The target is a Streptomyces histidine kinase/HSP90-like ATPase domain-containing protein, possibly just one domain of it: MTSTLGWYPTRTPGGFILHLSATPEHLRAVRGLVEQTLTGAGADGDLTHAAKLVLSELCGNAVRACGDFVPLVAELEAEPGDGGRPEAVWVRLHDPQGGVRPRASAGRMDDPYAESGRGLALVELLAPGWDTTLTPVGKQIRCRVPLPGA

The starting design is a 94-residue minibinder: NKEELKELIDIGRPLLKQLLDLLDVAGDKKQVLKVVKAFKKMERNLKKAFKKIIKDSDDDDDELKDIFESVLKEMRKEFAKNVVKKLKEIEKQQ

Co-folded model of the target and the binder:
């Protein structure tokens, strides 16, 4: 692993925890880390690609909401099936939005992440039942990505 | 009533096929996402029609609900599988 400023991966059983600054270079590199991690775990290629798509869309949404260089924490966790081969992948992204700033409009609780035709359409399709949890310093979006078609 | 549910499902299957055909000819991610939004609209419309069938029926709501949700789940799984394959193809070409 290459240690660079704002890129701090930690390997976990079947996955990783990655603290990153959301630079364009890092957002390209996170897809490679997903590929390496899931290929090493024996994941099906369609499952691996679905996980990359979901994480990329979550990161893109975070940058649109919070700006460039936003500090993110990405988590990947392969869910083993029979024989140890992954049957699903948990993808989680923490960003600093949602725990720090009140909404501007009166009575509005709309999340700019919600129901974007280009931002969350694949998350909604590939990780049905995805969920968001507020934290003291932001929020975490949690996605279970099952093997597509299974 | 079970006949009305069967008719609804028989309407839904050709709609899924049309979306899969549109997906097959999509040339970029933007076009794929339009098809994904159309699938979501189809799901909403089928759910709305199902609610009307339940409201007008004396049939066992739990059995009909299980059948309907199973069919929707199968349609979603098939569609999601094809979306991932298509986006993989598009990324290879770029």
């Amino acid at each position: 692993m290459t240690s660079t400023l704002g890129w701090y991966p930690t390997r976990t059983p079947g996955g990783f925890i990655l603290h990153l600054s959301a630079t364009p270079e890092h957002l390209r590199a996170v897809r490679g880390l997903v590929e390496q991690t899931l290929t090493g775990a024996g994941a099906d290629g369609d499952l691996t690609h679905a996980a990359k798509l979901v994480l990329s869309e979550l990161c893109g949404n975070a940058v649109r909401a919070c700006g460039d260089f936003v500090p993110l924490v990405a988590e990947l966790e392969a869910e083993p099936g029979d024989g140890g081969r992954p049957e699903a992948v948990w993808v989680r992204l923490h960003d600093p939005q949602g725990g720090v700033r009140p909404r501007a409009s009166a009575g509005r609780m709309d999340d700019p992440y919600a129901e974007s035709g280009r931002g969350l359409a694949l998350v909604e399709l590939l990780a049905p039942g995805w969920d968001t949890t507020l934290t003291p310093v932001g929020k975490q979006i949690r996605c279970r990505v099952p093997l597509p078609g299974a | 009533n079970k006949e009305e549910l069967k008719e609804l499902i028989d309407i839904g299957r050709p709609l899924l096929k049309q979306l899969l055909d549109l997906l097959d000819v999509a040339g970029d991610k933007k076009q794929v996402l339009k098809v994904v939004k159309a699938f979501k609209k189809m799901e909403r419309n089928l759910k709305k029609a199902f609610k009307k069938i339940i409201k007008d029926s004396d049939d066992d709501d739990d059995e009909l609900k299980d059948i309907f949700e199973s069919v929707l789940k199968e349609m979603r799984k098939e569609f999601a599988k094809n979306v991932v394959k298509k986006l993989k193809e598009i990324e290879k070409q770029q």

The binder's second and third helices lie against a mostly helical site. There the target offers a hydrophobic patch (Leu53, Ala121, Leu122, Leu125, Leu126), polar residues (Asp46, His49, Glu124) and a loop running from Pro148 to Ala150. All structures and binding changes here are computed predictions, not measurements. Each trial starts from the baseline, the best design so far.

## Trial 1: positions 84 and 88

Replacing two binder residues, V84I and K88M, is expected to hurt badly. The binder can no longer be placed reliably. Val84 nestles among the target's Asp46, His49, Ala50, Leu126 and Pro148, where isoleucine may be too large, while methionine cannot reproduce Lys88's salt bridge to Asp46. Either could be responsible.

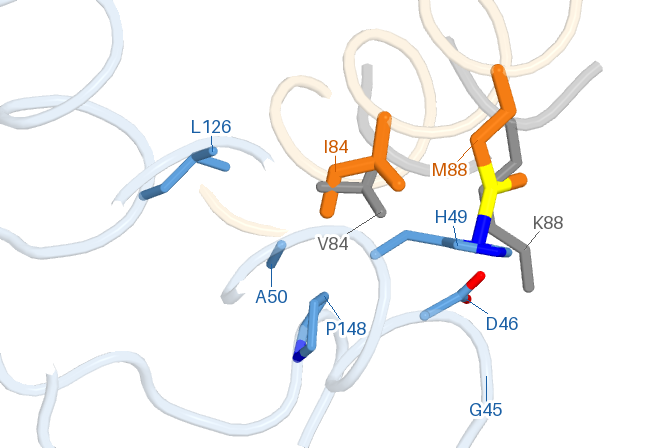
V84I and K88M near target Asp46, His49 and Leu126, with old side chains gray, new ones orange and target residues blue. In every panel, a dashed line is a polar contact in that particular model; only those that persist from model to model count as bonds in the text.

## Trial 2: positions 87 and 88

L87M with K88R gives a better predicted binder, which becomes the baseline. Met87 keeps leucine's contact with target Leu53 but leaves Leu122. Arg88 preserves the Asp46 salt bridge and His49 contact, and its broad guanidinium-tipped side chain now packs against Gly45 and Asp46 too. The binder's Arg76 and Glu91 also reach target Pro128 and His49, respectively. Arginine's wider contact is a plausible, though unisolated, cause.

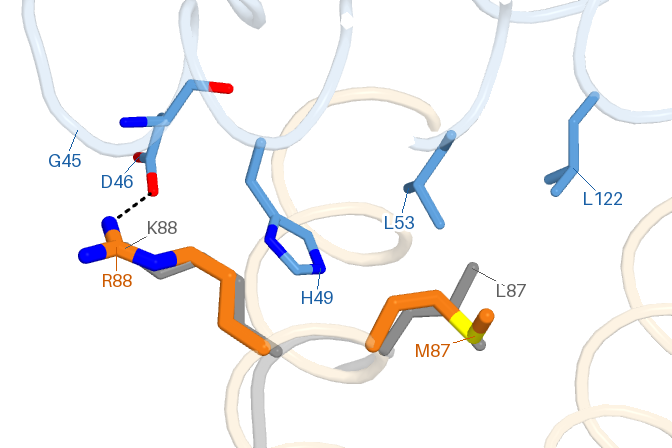
K88R and L87M beside target Gly45, Asp46, His49, Leu53 and Leu122.

## Trial 3: positions 84 and 91

V84Q and E91Y are expected to hurt severely, leaving the binding arrangement uncertain. Glutamine brings a longer, polar group into valine's enclosed spot, and tyrosine lacks the charge that pairs Glu91 with target Arg31.

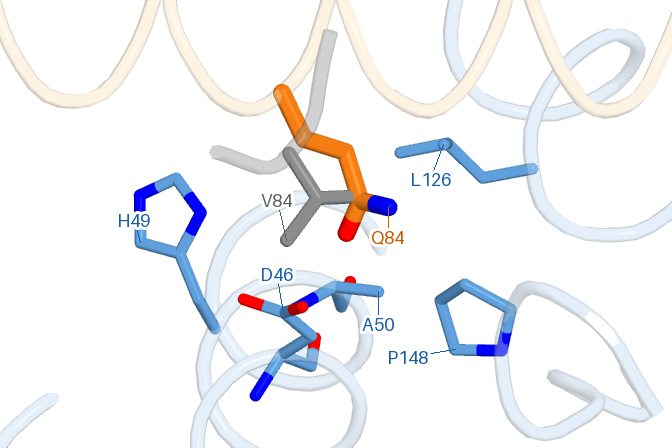
V84Q among target Asp46, His49, Ala50, Leu126 and Pro148.

## Trial 4: positions 39, 56, 61 and 88

The variant with F39Y, D56E, D61I and R88K is a much poorer predicted binder. Tyr39 touches target Leu125 as phenylalanine does, and positions 56 and 61 stay off the interface. Lys88 retains the Asp46 salt bridge but gives up arginine's extra packing, which hardly accounts for so large a drop.

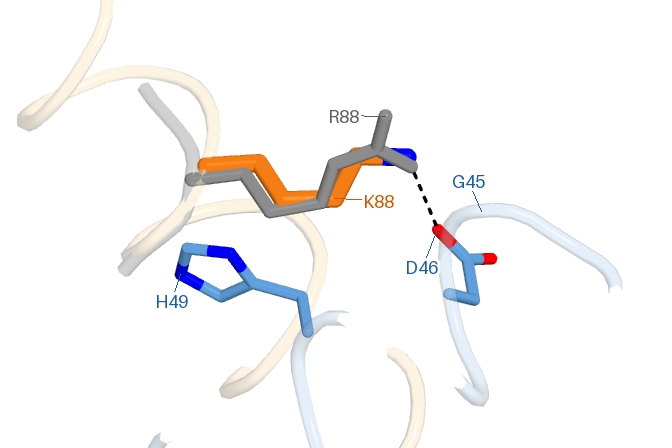
R88K next to target Gly45, Asp46 and His49.

## Trial 5: positions 33, 43, 51 and 79

Together, L33F, E43V, K51R and F79M are expected to help, and all enter the baseline. Phe33 and Met79 keep their predecessors' target partners, Leu122 and Leu125, while positions 43 and 51 make no lasting contact. The binder's Arg76 gains a hydrogen bond to the Leu125 backbone. That bond or the broader ring at 33 might contribute.

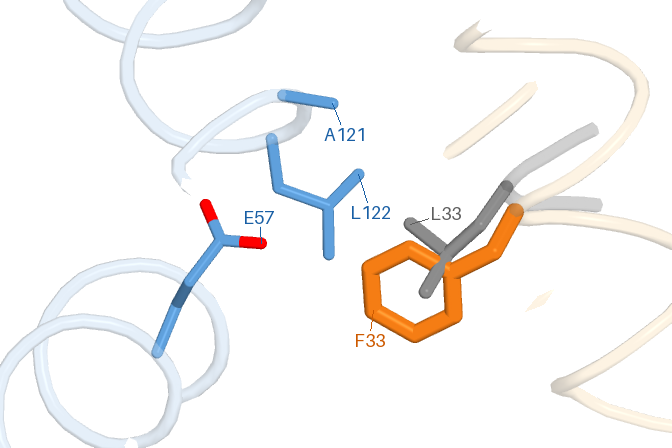
L33F with target Glu57, Ala121 and Leu122.

## Trial 6: positions 33, 77, 87 and 91

F33W, K77R, M87H and E91Q produce a poorer predicted binder. Trp33 spreads onto target Glu57 and Arg118, Arg77 hydrogen-bonds to the Ala150 backbone, and His87 to His49. However, neutral Gln91 loses the Arg31 salt bridge and only grazes His49. That loss, or a polar histidine against Leu53, may outweigh the additions.

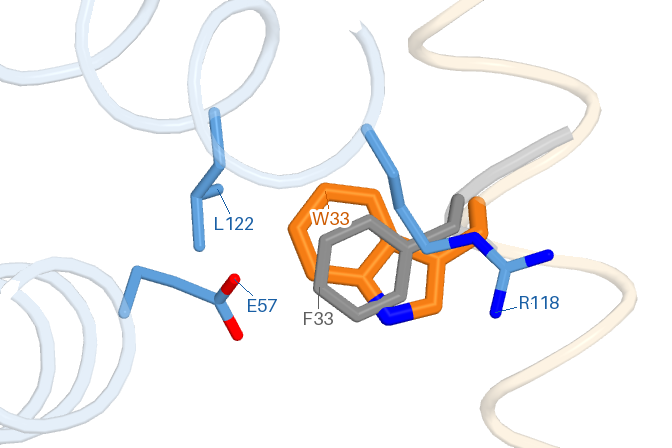
F33W beside target Glu57, Arg118 and Leu122.

## Trial 7: position 22

L22E alone is expected to help and is carried forward. This position on the binder's first helix has no persistent target contact with either side chain, so the contacts leave the gain unexplained.

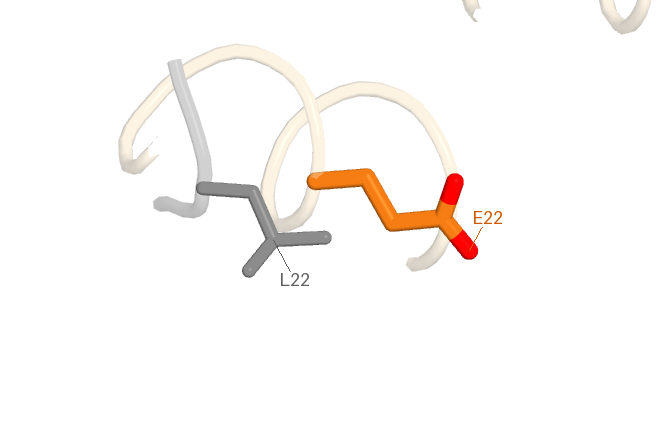
L22E, with no target residue close enough to draw.

## Trial 8: positions 33, 36, 81 and 88

Combining F33Q, V36Y, K81M and R88N makes a far poorer predicted binder. Gln33 trades packing on target Glu57 and Leu122 for a hydrogen bond to the Arg118 backbone. Tyr36 also loses Leu122, and Asn88 hydrogen-bonds to His49 but drops the Asp46 salt bridge. Met81 adds Pro148, and the binder shifts, its Lys29 now pairing with target Glu57. The new contacts apparently cannot replace the hydrophobic and charged ones lost.

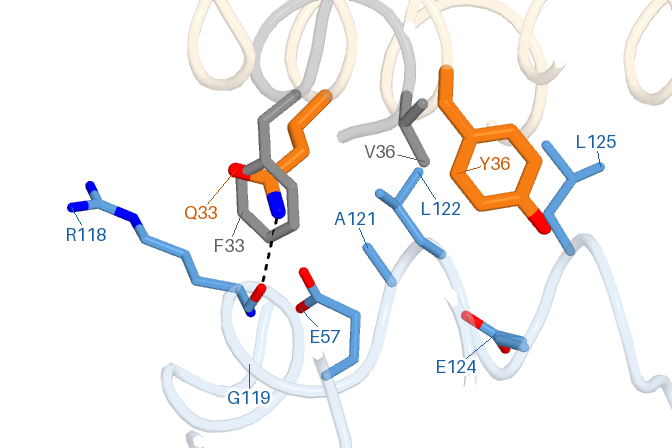
V36Y and F33Q near target Arg118, Ala121, Leu122 and Leu125.

## Trial 9: positions 29, 47 and 54

K29E, K47N and I54H yield a better predicted binder and are kept. None of these second-helix positions touches the target consistently, before or after. An effect on the binder's own fold or overall charge is conceivable, but the contacts offer no explanation.

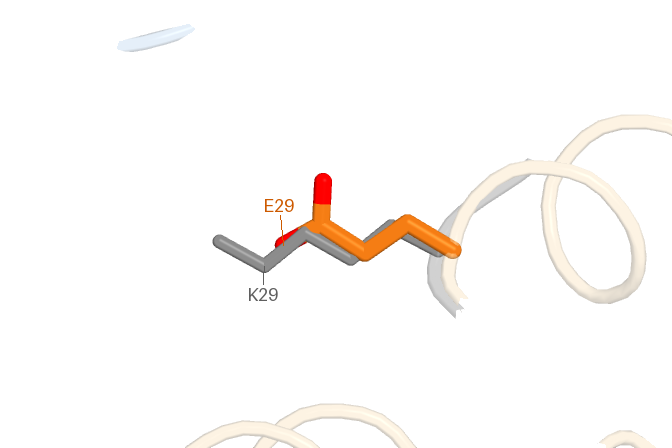
K29E, with no target residue near enough to show.

## Trial 10: positions 79 and 87

With M79L and M87F, predicted binding is essentially unchanged, so the baseline stands. Leu79 still rests on target Leu125, and Phe87 reaches Leu122 as well as Leu53. Both positions seem to accept several hydrophobic shapes.

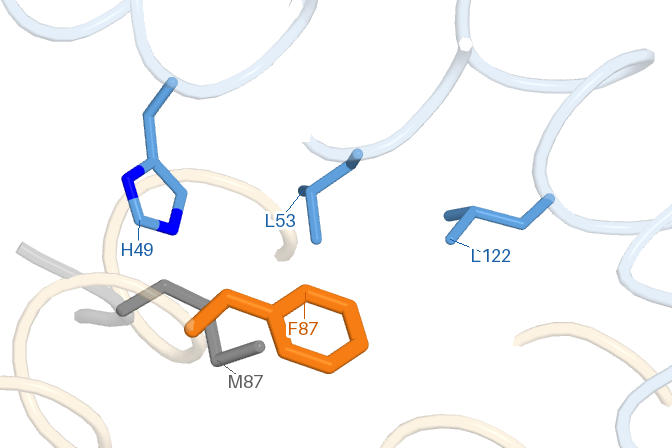
M87F beside target His49, Leu53 and Leu122.

## Trial 11: positions 33, 51, 88 and 91

The replacements F33E, R51K, R88K and E91D are expected to hurt. Glu33 abandons target Leu122 and puts a negative charge near Glu57, which probably repels it. Lys88 keeps the Asp46 salt bridge but loses Gly45. The shorter Asp91 pairs with Arg31 but misses Lys52, whereas the baseline's glutamate reaches both. Position 51 remains out of contact.

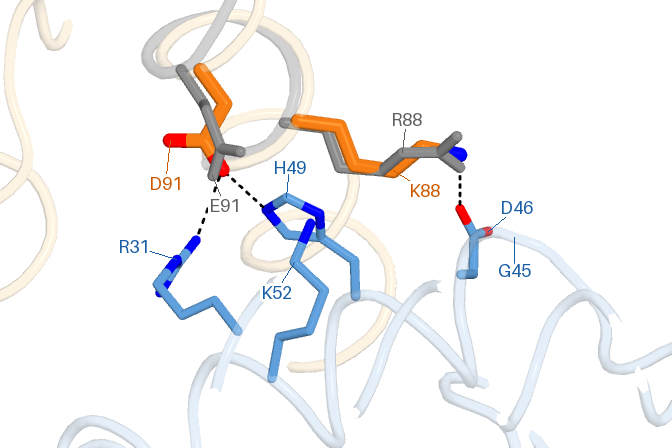
R88K and E91D facing target Arg31, Asp46, His49 and Lys52.

## Trial 12: positions 36, 76, 80 and 88

A much poorer predicted binder results from V36I, R76E, A80V and R88H. Ile36 keeps valine's partners, and Val80 adds target Pro148. Glu76, though, loses arginine's hold on the Leu125 backbone and Pro128, while His88 exchanges the Asp46 salt bridge for a His49 hydrogen bond. Removing both arginines is a likely contributor.

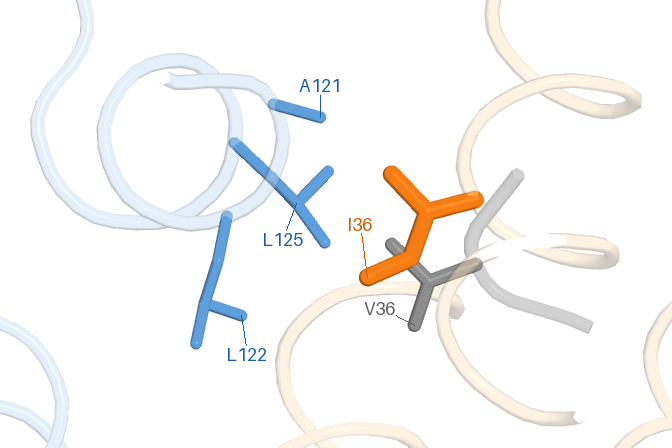
V36I against target Ala121, Leu122 and Leu125.

## Trial 13: positions 76 and 80

R76A plus A80I is expected to hurt considerably. Ala76 cannot make arginine's backbone hydrogen bond and scarcely reaches target Leu125. Ile80 adds contacts with Leu126 and Pro148, but the binder moves and its Val84 loses His49 and Leu126. The larger side chain may wedge the surfaces apart, although its effect cannot be separated from the missing arginine.

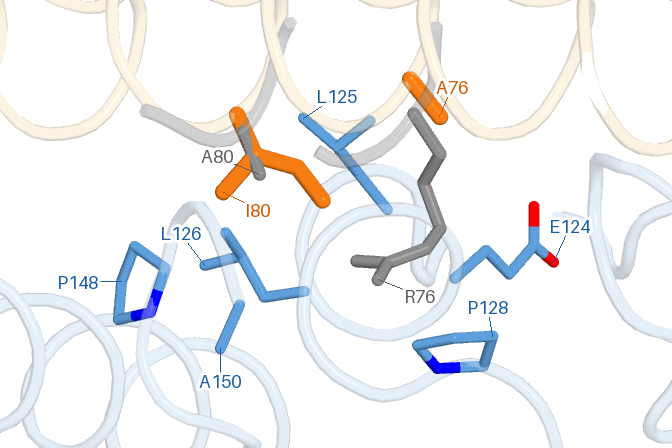
A80I and R76A near target Leu125, Leu126, Pro128 and Pro148.

## Trial 14: position 88

R88D by itself gives a poorer predicted binder. Asp88 still touches target His49, but the Gly45 contact and Asp46 salt bridge disappear, supporting a need for a long, positive side chain here. The drop is smaller than in trials 4, 8 and 12, suggesting that their other replacements also matter.

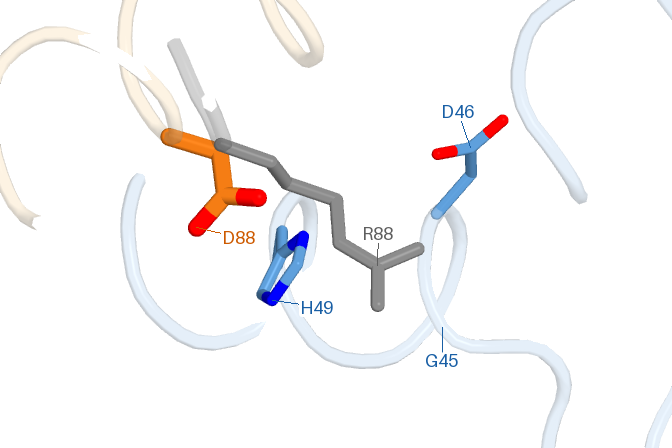
R88D beside target Gly45, Asp46 and His49.

## Trial 15: positions 33, 77, 80 and 84

F33D, K77L, A80Y and V84H are expected to hurt greatly. No dependable complex emerges, so the new contacts are unknown. Tyr80 and His84 put rings where small side chains sit closely against the target, Asp33 could repel target Glu57, and Leu77 replaces a lysine lying along Gly149 and Ala150.

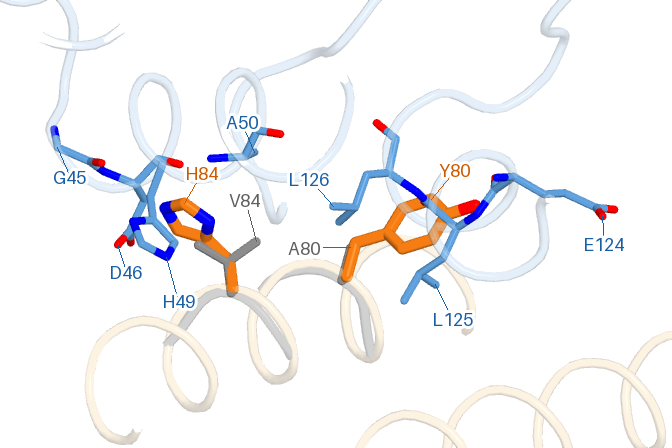
V84H and A80Y laid onto the baseline's pose, near target Asp46, His49, Leu125 and Leu126.

## Trial 16: positions 68 and 69

F68Y with E69I leaves predicted binding about level, and neither is kept. Both previously noncontacting positions now touch target Pro112, and the binder's Phe39, Lys40 and Val43 reach Met109. Meanwhile its Phe33 loses Glu57 and Arg118, and Val84 loses His49, so gains and losses may cancel.

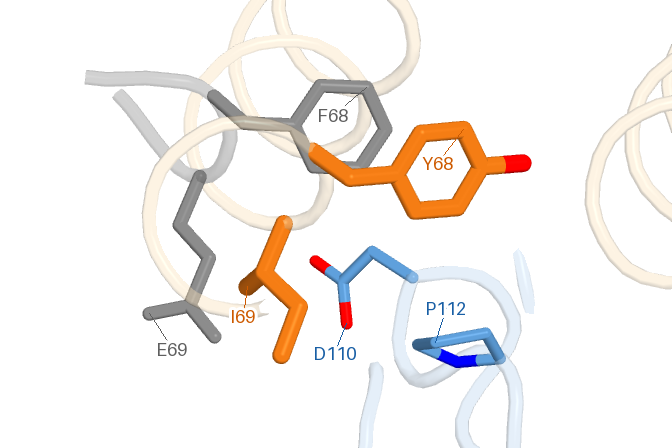
E69I and F68Y near target Asp110 and Pro112.

## The final design and its target

The best design comes from trial 9 and carries L22E, K29E, L33F, E43V, K47N, K51R, I54H, F79M, L87M and K88R: NKEELKELIDIGRPLLKQLLDELDVAGDEKQVFKVVKAFKKMVRNLNKAFRKIHKDSDDDDDELKDIFESVLKEMRKEMAKNVVKKMREIEKQQ

It is a far better predicted binder than the start, with a confidently modelled interface.

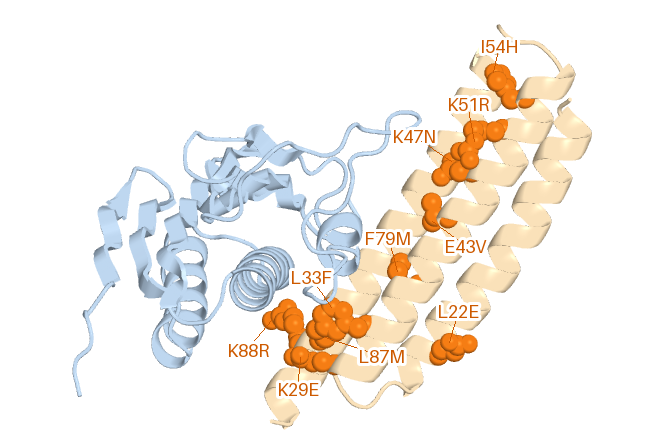
The final complex, with the target pale blue, the binder pale orange and side chains that differ from the start as orange spheres.

The predictions favor hydrophobic cover for the target's Leu53, Leu122 and Leu125, supplied by the binder's Phe33, Val36, Phe39, Met79, Val83 and Met87. Positions 79 and 87 appear flexible about shape, while Ala80 and Val84 seem best left small.

Around that core, they favor long, charged binder side chains: Arg88 for target Asp46, Glu91 for Arg31 and Lys52, and Arg76 for the Leu125 backbone. The binder's Lys40, never varied, pairs with Glu124, and its Lys77 and Lys81 line the loop from Pro148 to Ala150.

The clearest thing to avoid is an acid at 88. Bulk at 80 or 84, polar or acidic residues at 33, and removal of Arg76 or Glu91 also look unfavorable, though each is tested only alongside other replacements. Extra contacts alone do not ensure better predicted binding, and positions away from the interface, such as 22, can improve it.